The target was the polyisoprenoid-binding protein from Moraxellaceae.

Target sequence: MLNLNGSKGALTVLSLVAVLATTSASAAPIDSAKSTVSATGKQLGVPVTGQFKKITGDVTFNPAQLAQSTAKVEIDVASYDMGMADYNKNVTGPEWFDAAKFPKASFVSTGIKAAGAGFTVTGKFTLKGRVQNVSFPVSVKTEGANQVFDGVLQVKRTAFGVGSGDWADTSVVADDVTIKFHIVAPAKK

Starting nanobody, numbered sequentially along the chain: QVQLVESGGGSVQAGGSLRLSCAASGNTSGLLVMGWFRQGPGKEREGVASILPVTGKTYYTDSVKGRFTISQDNAKNTIYLQMNSLKPEDTAMYFCAGVIFFISDFLDPDQYDYWGRGTQVTVSS

Here is the predicted structure of the unmutated complex.
């Protein structure tokens, strides 16, 4: 008697149920507790340094896919700390950061390119409601589960209106400000 | 650390003049603003005059304008207060003060970090 093996499964209905998985590039949130941003200016040639204590944002960094890599950093300007409460109050006041009116500074990358052993990052830096295009070198290292971004950027404070009135005189408080950063984010892609 | 030492106080008749001096010593690089403050009997300390040594810009409280002049000798790290047409209400302990950081109110004593011990000015009627 005939044994019919009924495996007539030749009907490969390729039901492409396209699961529209939105493959978003994984943004890695900045670890505020491990990240630092400092600014050093000079007054009468004497260096004066403060640090922003609250840094947020997202980094997507893949050295094999720089065109898809991005950085967005926000800084709470009221978190600026010079080690002296009265100095912190003055620098967050209207003649300087004007933190009451402009509570955030930000950087948004517009390009990341390989440059020797590191990278050149370009983007828009917003401070006190004014935007400047900036370009600066960044070194990137992996430390455990994290990517670490280190760099130095120079800005002109008067381009942002930081230090107005009597402090606009660049012979008293230098126009050049050195921003040094150490940004930590998870190394996930 | 900055030290400030005032001198030149004393007693004078109304209408008279005095000149106060304040010598700064120690680590005086970075003294950004210096000024004169006073405290009369039973009163709060108040700003009298201030100067930005690098630019020479000066500020005065209204009650002393035209009578008092702040000046400097940067080679000596010294500021002066020439007080003319003195009145009994100018009687006070006069203090020199300084700060190594930018400030927003040049006559506010709370914005100054370094203080001298003061010199007494007494104006008799």
């Amino acid at each position: 008697m005939l044994n019919l093996n009924g495996s007539k499964g030749a009907l490969t209905v390729l039901s492409l149920v396209a699961v529209l998985a939105t493959t978003s590039a994984s943004a890695a949130p900045i670890d505020s507790a491990k990240s630092t941003v400092s600014a050093t200016g000079k007054q009468l040639g004497v260096p004066v340094t403060g640090q922003f204590k609250k840094i947020t944002g997202d980094v997507t960094f893949n050295p094999a896919q720089l065109a898809q890599s991005t950085a967005k950093v926000e800084i709470d300007v009221a978190s600026y700390d010079m080690g002296m409460a009265d100095y912190n109050k003055n620098v967050t006041g209207p003649e300087w950061f004007d933190a009451a009116k402009f509570p955030k500074a930000s950087f948004v990358s517009t390009g990341i390119k390989a440059a020797g052993a590191g990278f050149t990052v370009t983007g828009k830096f917003t401070l006190k409601g004014r935007v400047q295009n900036v370009s600066f070198p960044v070194s990137v290292k992996t430390e455990g589960a994290n990517q670490v971004f280190d760099g130095v950027l120079q800005v002109k404070r008067t381009a942002f209106g930081v230090g107005s009135g009597d402090w606009a005189d660049t012979s008293v408080v230098a126009d050049d400000v050195t921003i040094k950063f150490h940004i930590v984010a998870p190394a996930k892609k | 650390q900055v030290q400030l030492v005032e001198s030149g106080g004393g007693s004078v008749q109304a209408g008279g003049s005095l000149r106060l001096s304040c010598a700064a010593s120690g680590n005086t690089s970075g003294l950004l603003v210096m000024g004169w403050f006073r405290q009369g009997p039973g009163k709060e300390r108040e700003g009298v005059a201030s100067i930005l040594p690098v630019t020479g810009k000066t500020y005065y409280t209204d009650s002393v304008k035209g009578r008092f002049t702040i000046s400097q000798d940067n080679a000596k790290n010294t500021i002066y207060l020439q007080m003319n047409s003195l009145k009994p209400e100018d009687t006070a302990m006069y203090f020199c003060a300084g700060v190594i950081f930018f400030i927003s109110d040049f006559l506010d004593p709370d914005q100054y970090d370094y203080w001298g011990r003061g010199t007494q000015v007494t104006v008799s009627s």

All structures and outcomes were computed rather than measured, with each effect inferred by comparing predicted interfaces.

The first variant carried S29R in CDR1 and was predicted to bind about as well as the starting design. Serine had only grazed the target's V46, and the longer arginine brushed L44 and G45 as well. These contacts all remained faint, which probably explained the lack of effect. The starting design stayed as the template, the running best on which variants were built.

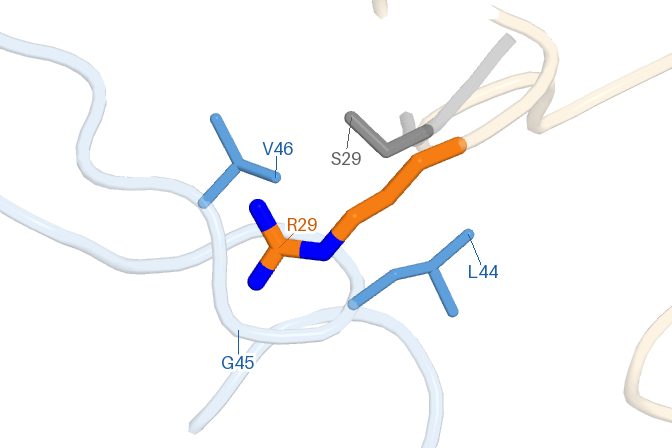
S29R beside target residues L44, G45 and V46, with the old side chain in gray, the new one in orange and the target's residues in blue. Only one of the repeated predictions is pictured each time, with dashes for its possible hydrogen bonds; the description keeps to bonds found in a majority of the models.

V54K, in CDR2, gave a better predicted binder. Valine had rested against the target's L44, and lysine kept that contact while extending to S171 and V172 in another loop. No salt bridge appeared, so the benefit more likely came from length: the methylene groups of lysine can lie along a nonpolar surface while its charged tip stays in water. This variant became the template.

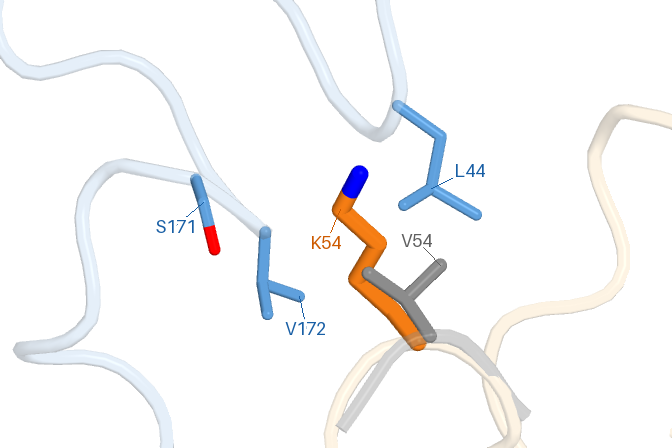
V54K with target residues L44, S171 and V172.

With L52P, also in CDR2, the nanobody was predicted to bind far worse. Leucine had packed against the target's W167, whereas the proline variant could not be placed on the target with confidence. Proline has little reach and restricts the backbone, so it may have both withdrawn from the tryptophan and distorted the start of CDR2. Leucine was retained.

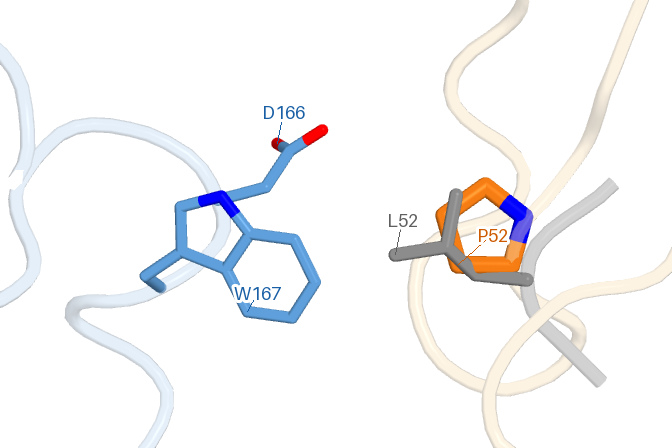
L52P with target residues D166 and W167.

A variant combining K54Y with F101E, F102E and S104H in CDR3 was a much poorer predicted binder and yielded no reliable complex. In the template, F101 lay against the target's Q43, M82 and Y87, and F102 against N90, V91, W96 and W167, while S104 was only loosely associated with N90 and E95. Two carboxylates on this largely nonpolar surface would be costly to strip of water. That was a plausible cause, but the replacements at 54 and 104 could also have contributed, and all four were discarded.

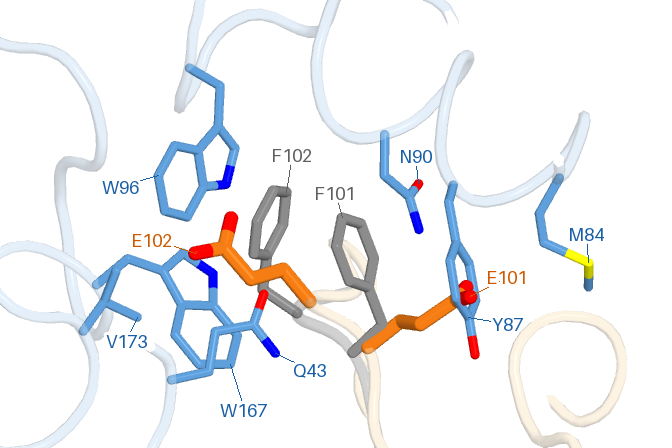
F101E and F102E, laid onto the earlier design's pose, with target residues Q43, M84, Y87, N90, W96, W167 and V173.

S29R, now made in the template containing K54, again left predicted binding essentially unchanged. Arginine packed against the target's V46, where serine had made only a glancing contact with L44. This firmer contact apparently added little, and the template was kept.

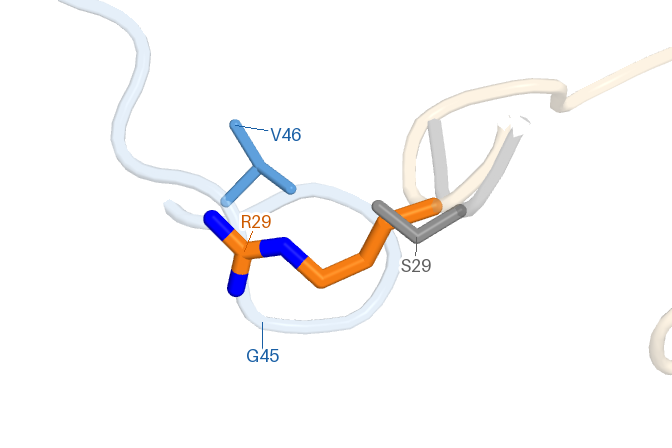
S29R with target residues G45 and V46.

The CDR1 pair S29K and L32R was predicted to bind far worse. S29 had scarcely engaged the target, but L32 had nestled among its L44, W167 and V172, and after the replacements no dependable binding arrangement emerged. Since position 29 had already tolerated a long, positive side chain, the charge introduced into the hydrophobic surroundings of position 32 was the likelier cause, though it was not tested alone. Neither replacement was kept.

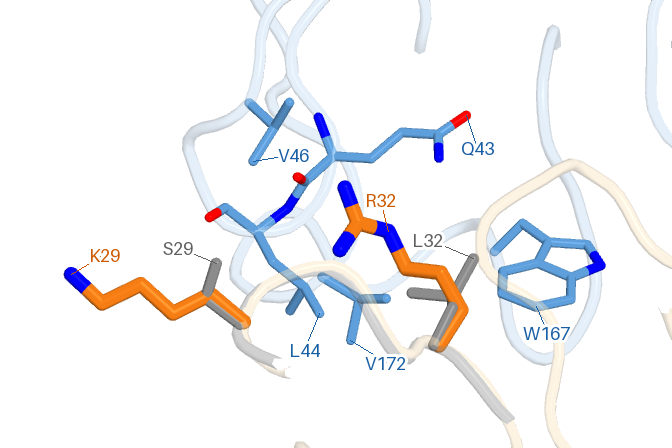
L32R and S29K, laid onto the earlier design's pose, with target residues Q43, L44, V46, W167 and V172.

F102P and D110E, both in CDR3, together produced a better predicted binder. Proline preserved the phenylalanine's backbone hydrogen bond to the target's N90 and its packing against W96 and W167, while giving up packing on N90 and V91 and gaining Q43. In CDR1, the binder's L32 exchanged V172 for Q43, and V33 settled against W167. Position 110 hardly touched the target's D86 with either acidic residue. A compact ring that fitted against the tryptophans and stiffened CDR3 could account for the gain, although the replacements were not separated. Both entered the template.

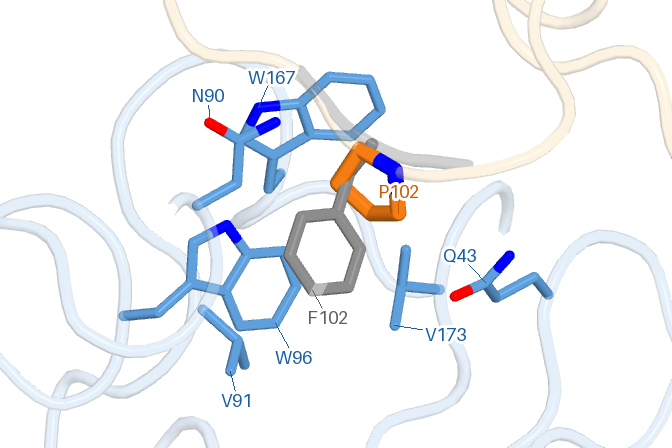
F102P with target residues Q43, N90, V91, W96, W167 and V173.

The F101V variant was predicted to bind worse. Phenylalanine had spanned the target's M82, Y87 and V91, and of these valine reached only Y87. The binder's P102 also lost Q43, and its D113 came near the like-charged D86 of the target. Valine seemed too short to cover the hydrophobic patch, so F101 stayed.

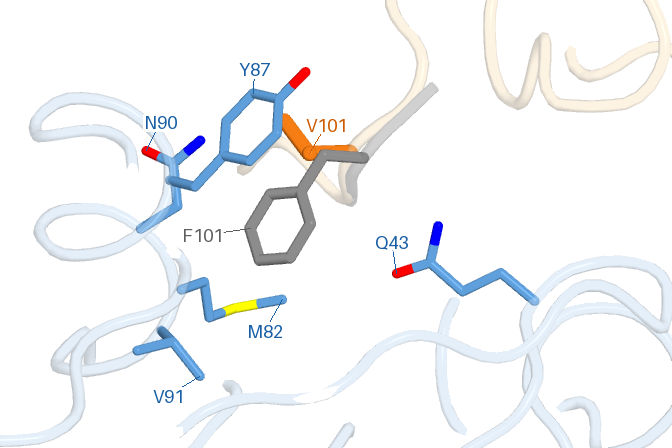
F101V with target residues Q43, M82, Y87, N90 and V91.

F101T made a much poorer predicted binder. Like valine, threonine packed only against the target's Y87, with P102 losing Q43 and D113 approaching D86. The binder's D113 also lost its hydrogen bond to Y87, and L52 came away from D166. New contacts with Y87, from the I100 backbone and from P102, did not compensate. Because threonine is about the size of valine, the larger penalty suggested that polarity added to the cost of lost bulk. The template was unchanged.

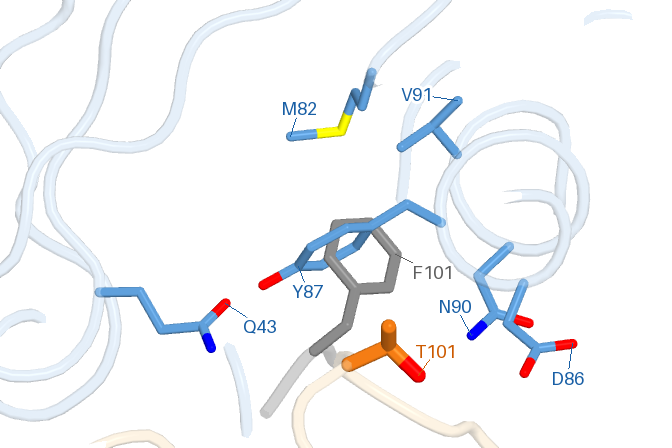
F101T with target residues Q43, M82, D86, Y87, N90 and V91.

When L52M was introduced, the design was predicted to bind better. Methionine maintained the leucine's packing against the target's D166 and W167 and also reached V172. Its longer, unbranched side chain presumably followed this surface more closely while remaining nonpolar, a reading consistent with the earlier loss on shortening it to proline. M52 was carried forward.

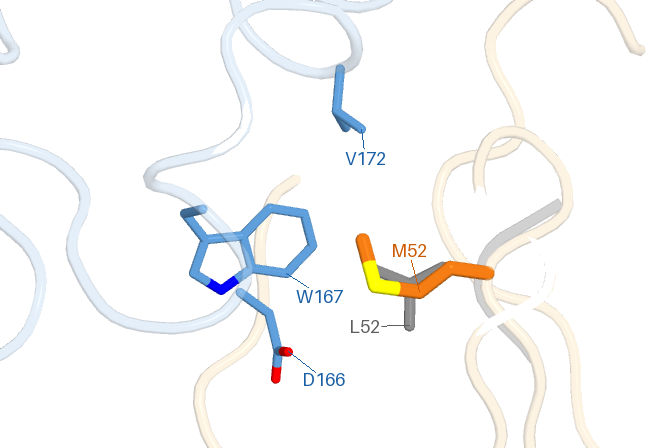
L52M with target residues D166, W167 and V172.

The combination of S29R, L31I, I103P and F106L was a better predicted binder. R29 packed against the target's V46 and formed a hydrogen bond to the G45 backbone, while position 31 still only skimmed L44. In CDR3, P103 packed against W167 in place of the isoleucine's backbone hydrogen bond to that residue. L106 only brushed D166 and W167, where phenylalanine had packed against the tryptophan. The binder's Q111 gained a hydrogen bond to N90, and its L32 left W167. A second proline may have further ordered CDR3, but no one replacement could be credited, and S29R alone had been neutral in earlier templates. All four were adopted.

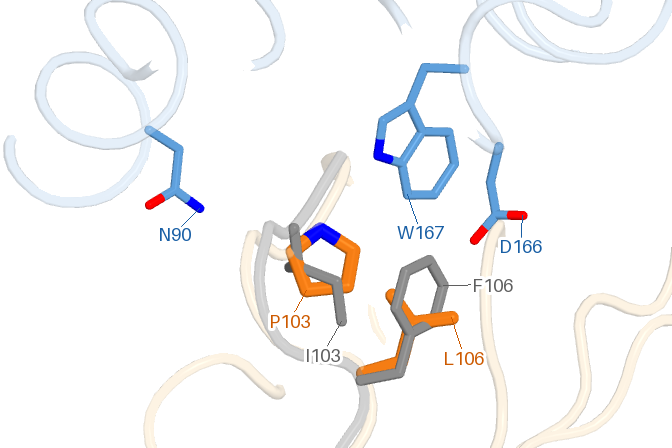
I103P and F106L with target residues N90, D166 and W167.

L32A, in CDR1, was predicted to bind far worse. Leucine had packed against the target's Q43 and L44, whereas alanine lay against W167 instead. The binder's V33 also met W167 and the G30 backbone bonded to Q43, but M52 lost V172 and P102 lost its backbone hydrogen bond to N90. Changes in all three CDRs suggested that the bulk of leucine helped set how the whole nanobody sat on the target. L32 was retained.

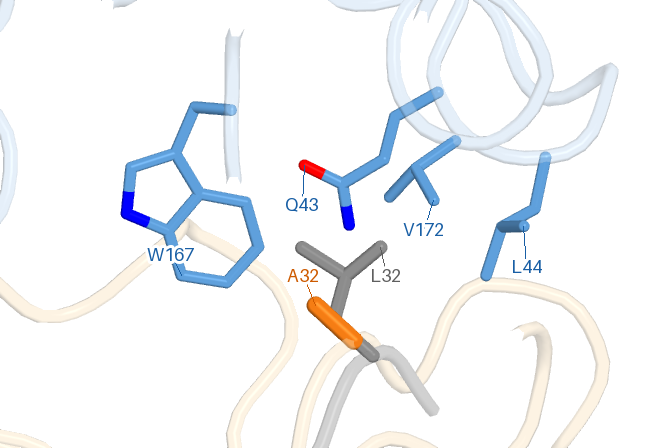
L32A with target residues Q43, L44, W167 and V172.

Pairing L32P with K57R in CDR2 gave a poorer predicted binder. Proline touched the target's Q43 and W167 but not L44, and arginine preserved the lysine's salt bridge to D166 without its packing. The gains and losses seen elsewhere with L32A recurred, and in addition the binder's F101 reached W96 and Q111 lost its bond to N90. This resemblance pointed to the shorter side chain at 32, without excluding a part for K57R. The pair was set aside.

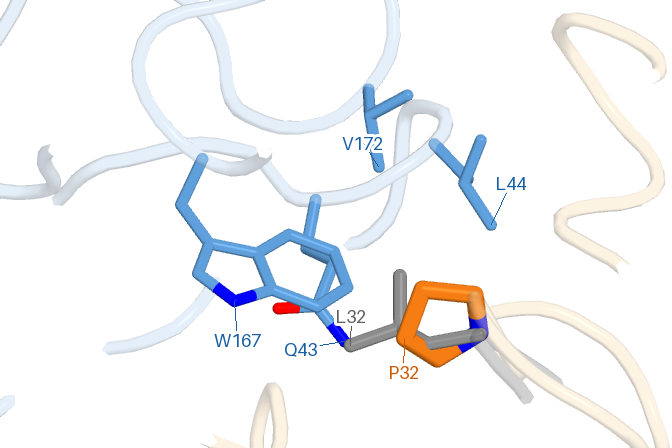
L32P with target residues Q43, L44, W167 and V172.

The nanobody bearing F101L was predicted to bind worse. Leucine kept the phenylalanine's contacts with the target's M82 and Y87 but no longer packed against N90. Even a fairly large hydrophobic residue thus appeared unable to match the broad, flat aromatic ring, and F101 remained.

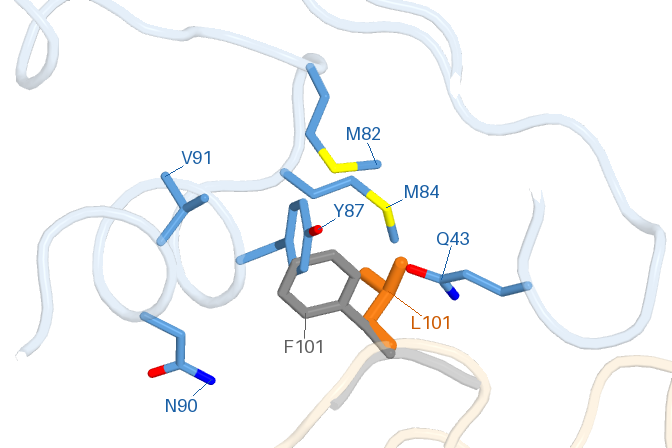
F101L with target residues Q43, M82, M84, Y87, N90 and V91.

P102H was also a poorer predicted binder. Histidine retained the backbone hydrogen bond to the target's N90 and the packing against W96 and W167, traded Q43 for V91, and added hydrogen bonds to N90 and W96. Meanwhile, the binder's Q111 lost its bond to N90. The contacts alone did not explain the decline; the new bonds may not have repaid the burial of a polar ring or the loss of proline's rigidity. P102 was kept.

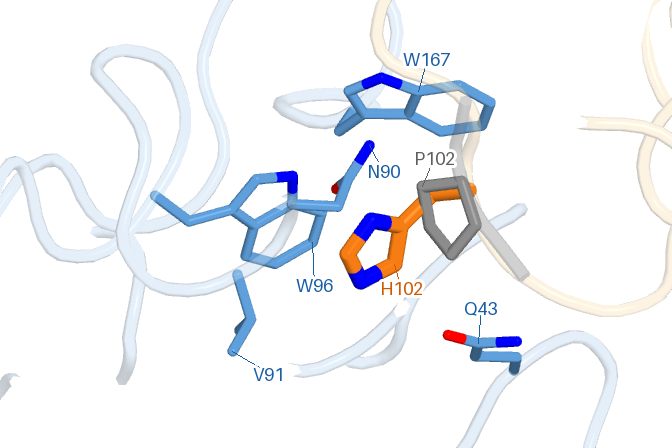
P102H with target residues Q43, N90, V91, W96 and W167.

With V33N in CDR1 and L106A in CDR3, the design was predicted to bind worse. Asparagine, like valine, made only slight contact with the target's W167, and alanine lost the leucine's light touch on D166 and W167. The binder's L32 and P102 both stopped packing against Q43. One or both of the original hydrophobic side chains may therefore have supported the neighboring loops, and the template was left as it was.

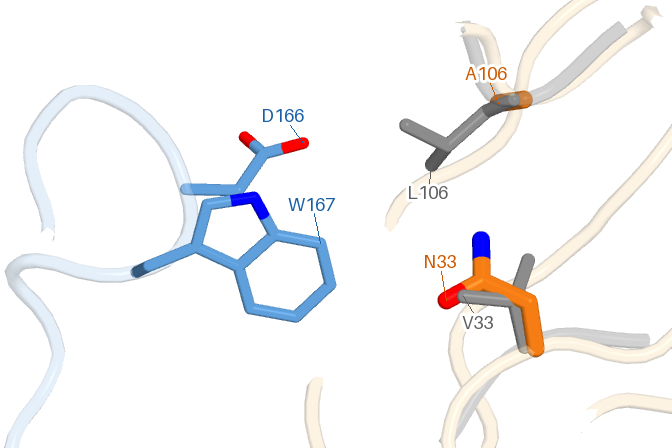
V33N and L106A with target residues D166 and W167.

Repeating F101V in the current template again gave a poorer predicted binder. Valine lay against the target's D86 and Y87, losing the phenylalanine's contacts with M82 and N90. The binder's L32 regained W167, but Q111 lost its hydrogen bond to N90. The intervening replacements had apparently not removed the need for a large ring at 101, and valine was not adopted.

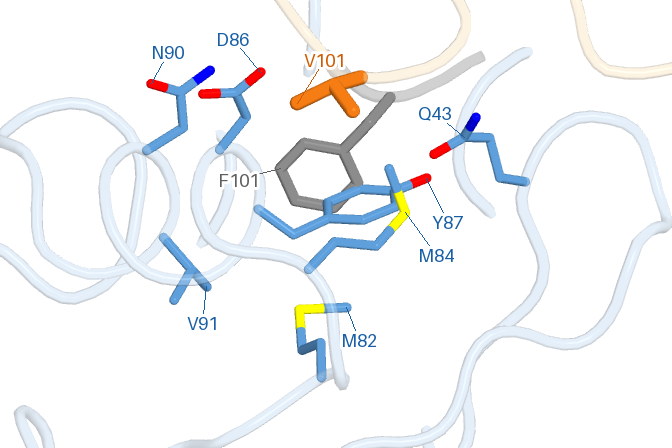
F101V with target residues Q43, M82, M84, D86, Y87, N90 and V91.

The best design overall was therefore the template carrying S29R, L31I, L52M, V54K, F102P, I103P, F106L and D110E. It was predicted to bind far better than the starting nanobody, and its interface was modeled with confidence.

Final sequence: QVQLVESGGGSVQAGGSLRLSCAASGNTRGILVMGWFRQGPGKEREGVASIMPKTGKTYYTDSVKGRFTISQDNAKNTIYLQMNSLKPEDTAMYFCAGVIFPPSDLLDPEQYDYWGRGTQVTVSS

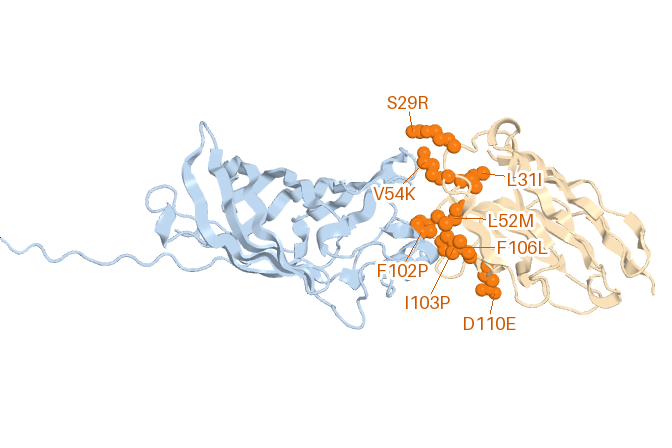
The whole final complex, with the target in pale blue, the binder in pale orange and the side chains that differ from the start as orange spheres.

Taken together, the predictions favored close nonpolar packing by all three CDRs. Binder position 101 called for phenylalanine against the target's M82 and Y87, and position 32 for leucine against Q43 and L44. Long, flexible side chains suited CDR2, with M52 reaching W167 and V172 and K54 lying along L44, S171 and V172. Prolines at 102, against W96 and W167, and at 103, against W167, belonged to the favored design, although each arrived with other replacements.

Polar contacts accompanied this packing. The binder's K57 and Y59 engaged the target's D166, D113 bonded to Y87, Q111 and the P102 backbone to N90, the I100 backbone to Q43, and R29 to the G45 backbone. Their separate contributions were not established. The predictions argued against smaller side chains at 32 and 101, a polar one at 101, proline at 52 and histidine at 102. Less directly, they also disfavored charge at 32, 101 or 102, and the combined loss of hydrophobic side chains at 33 and 106.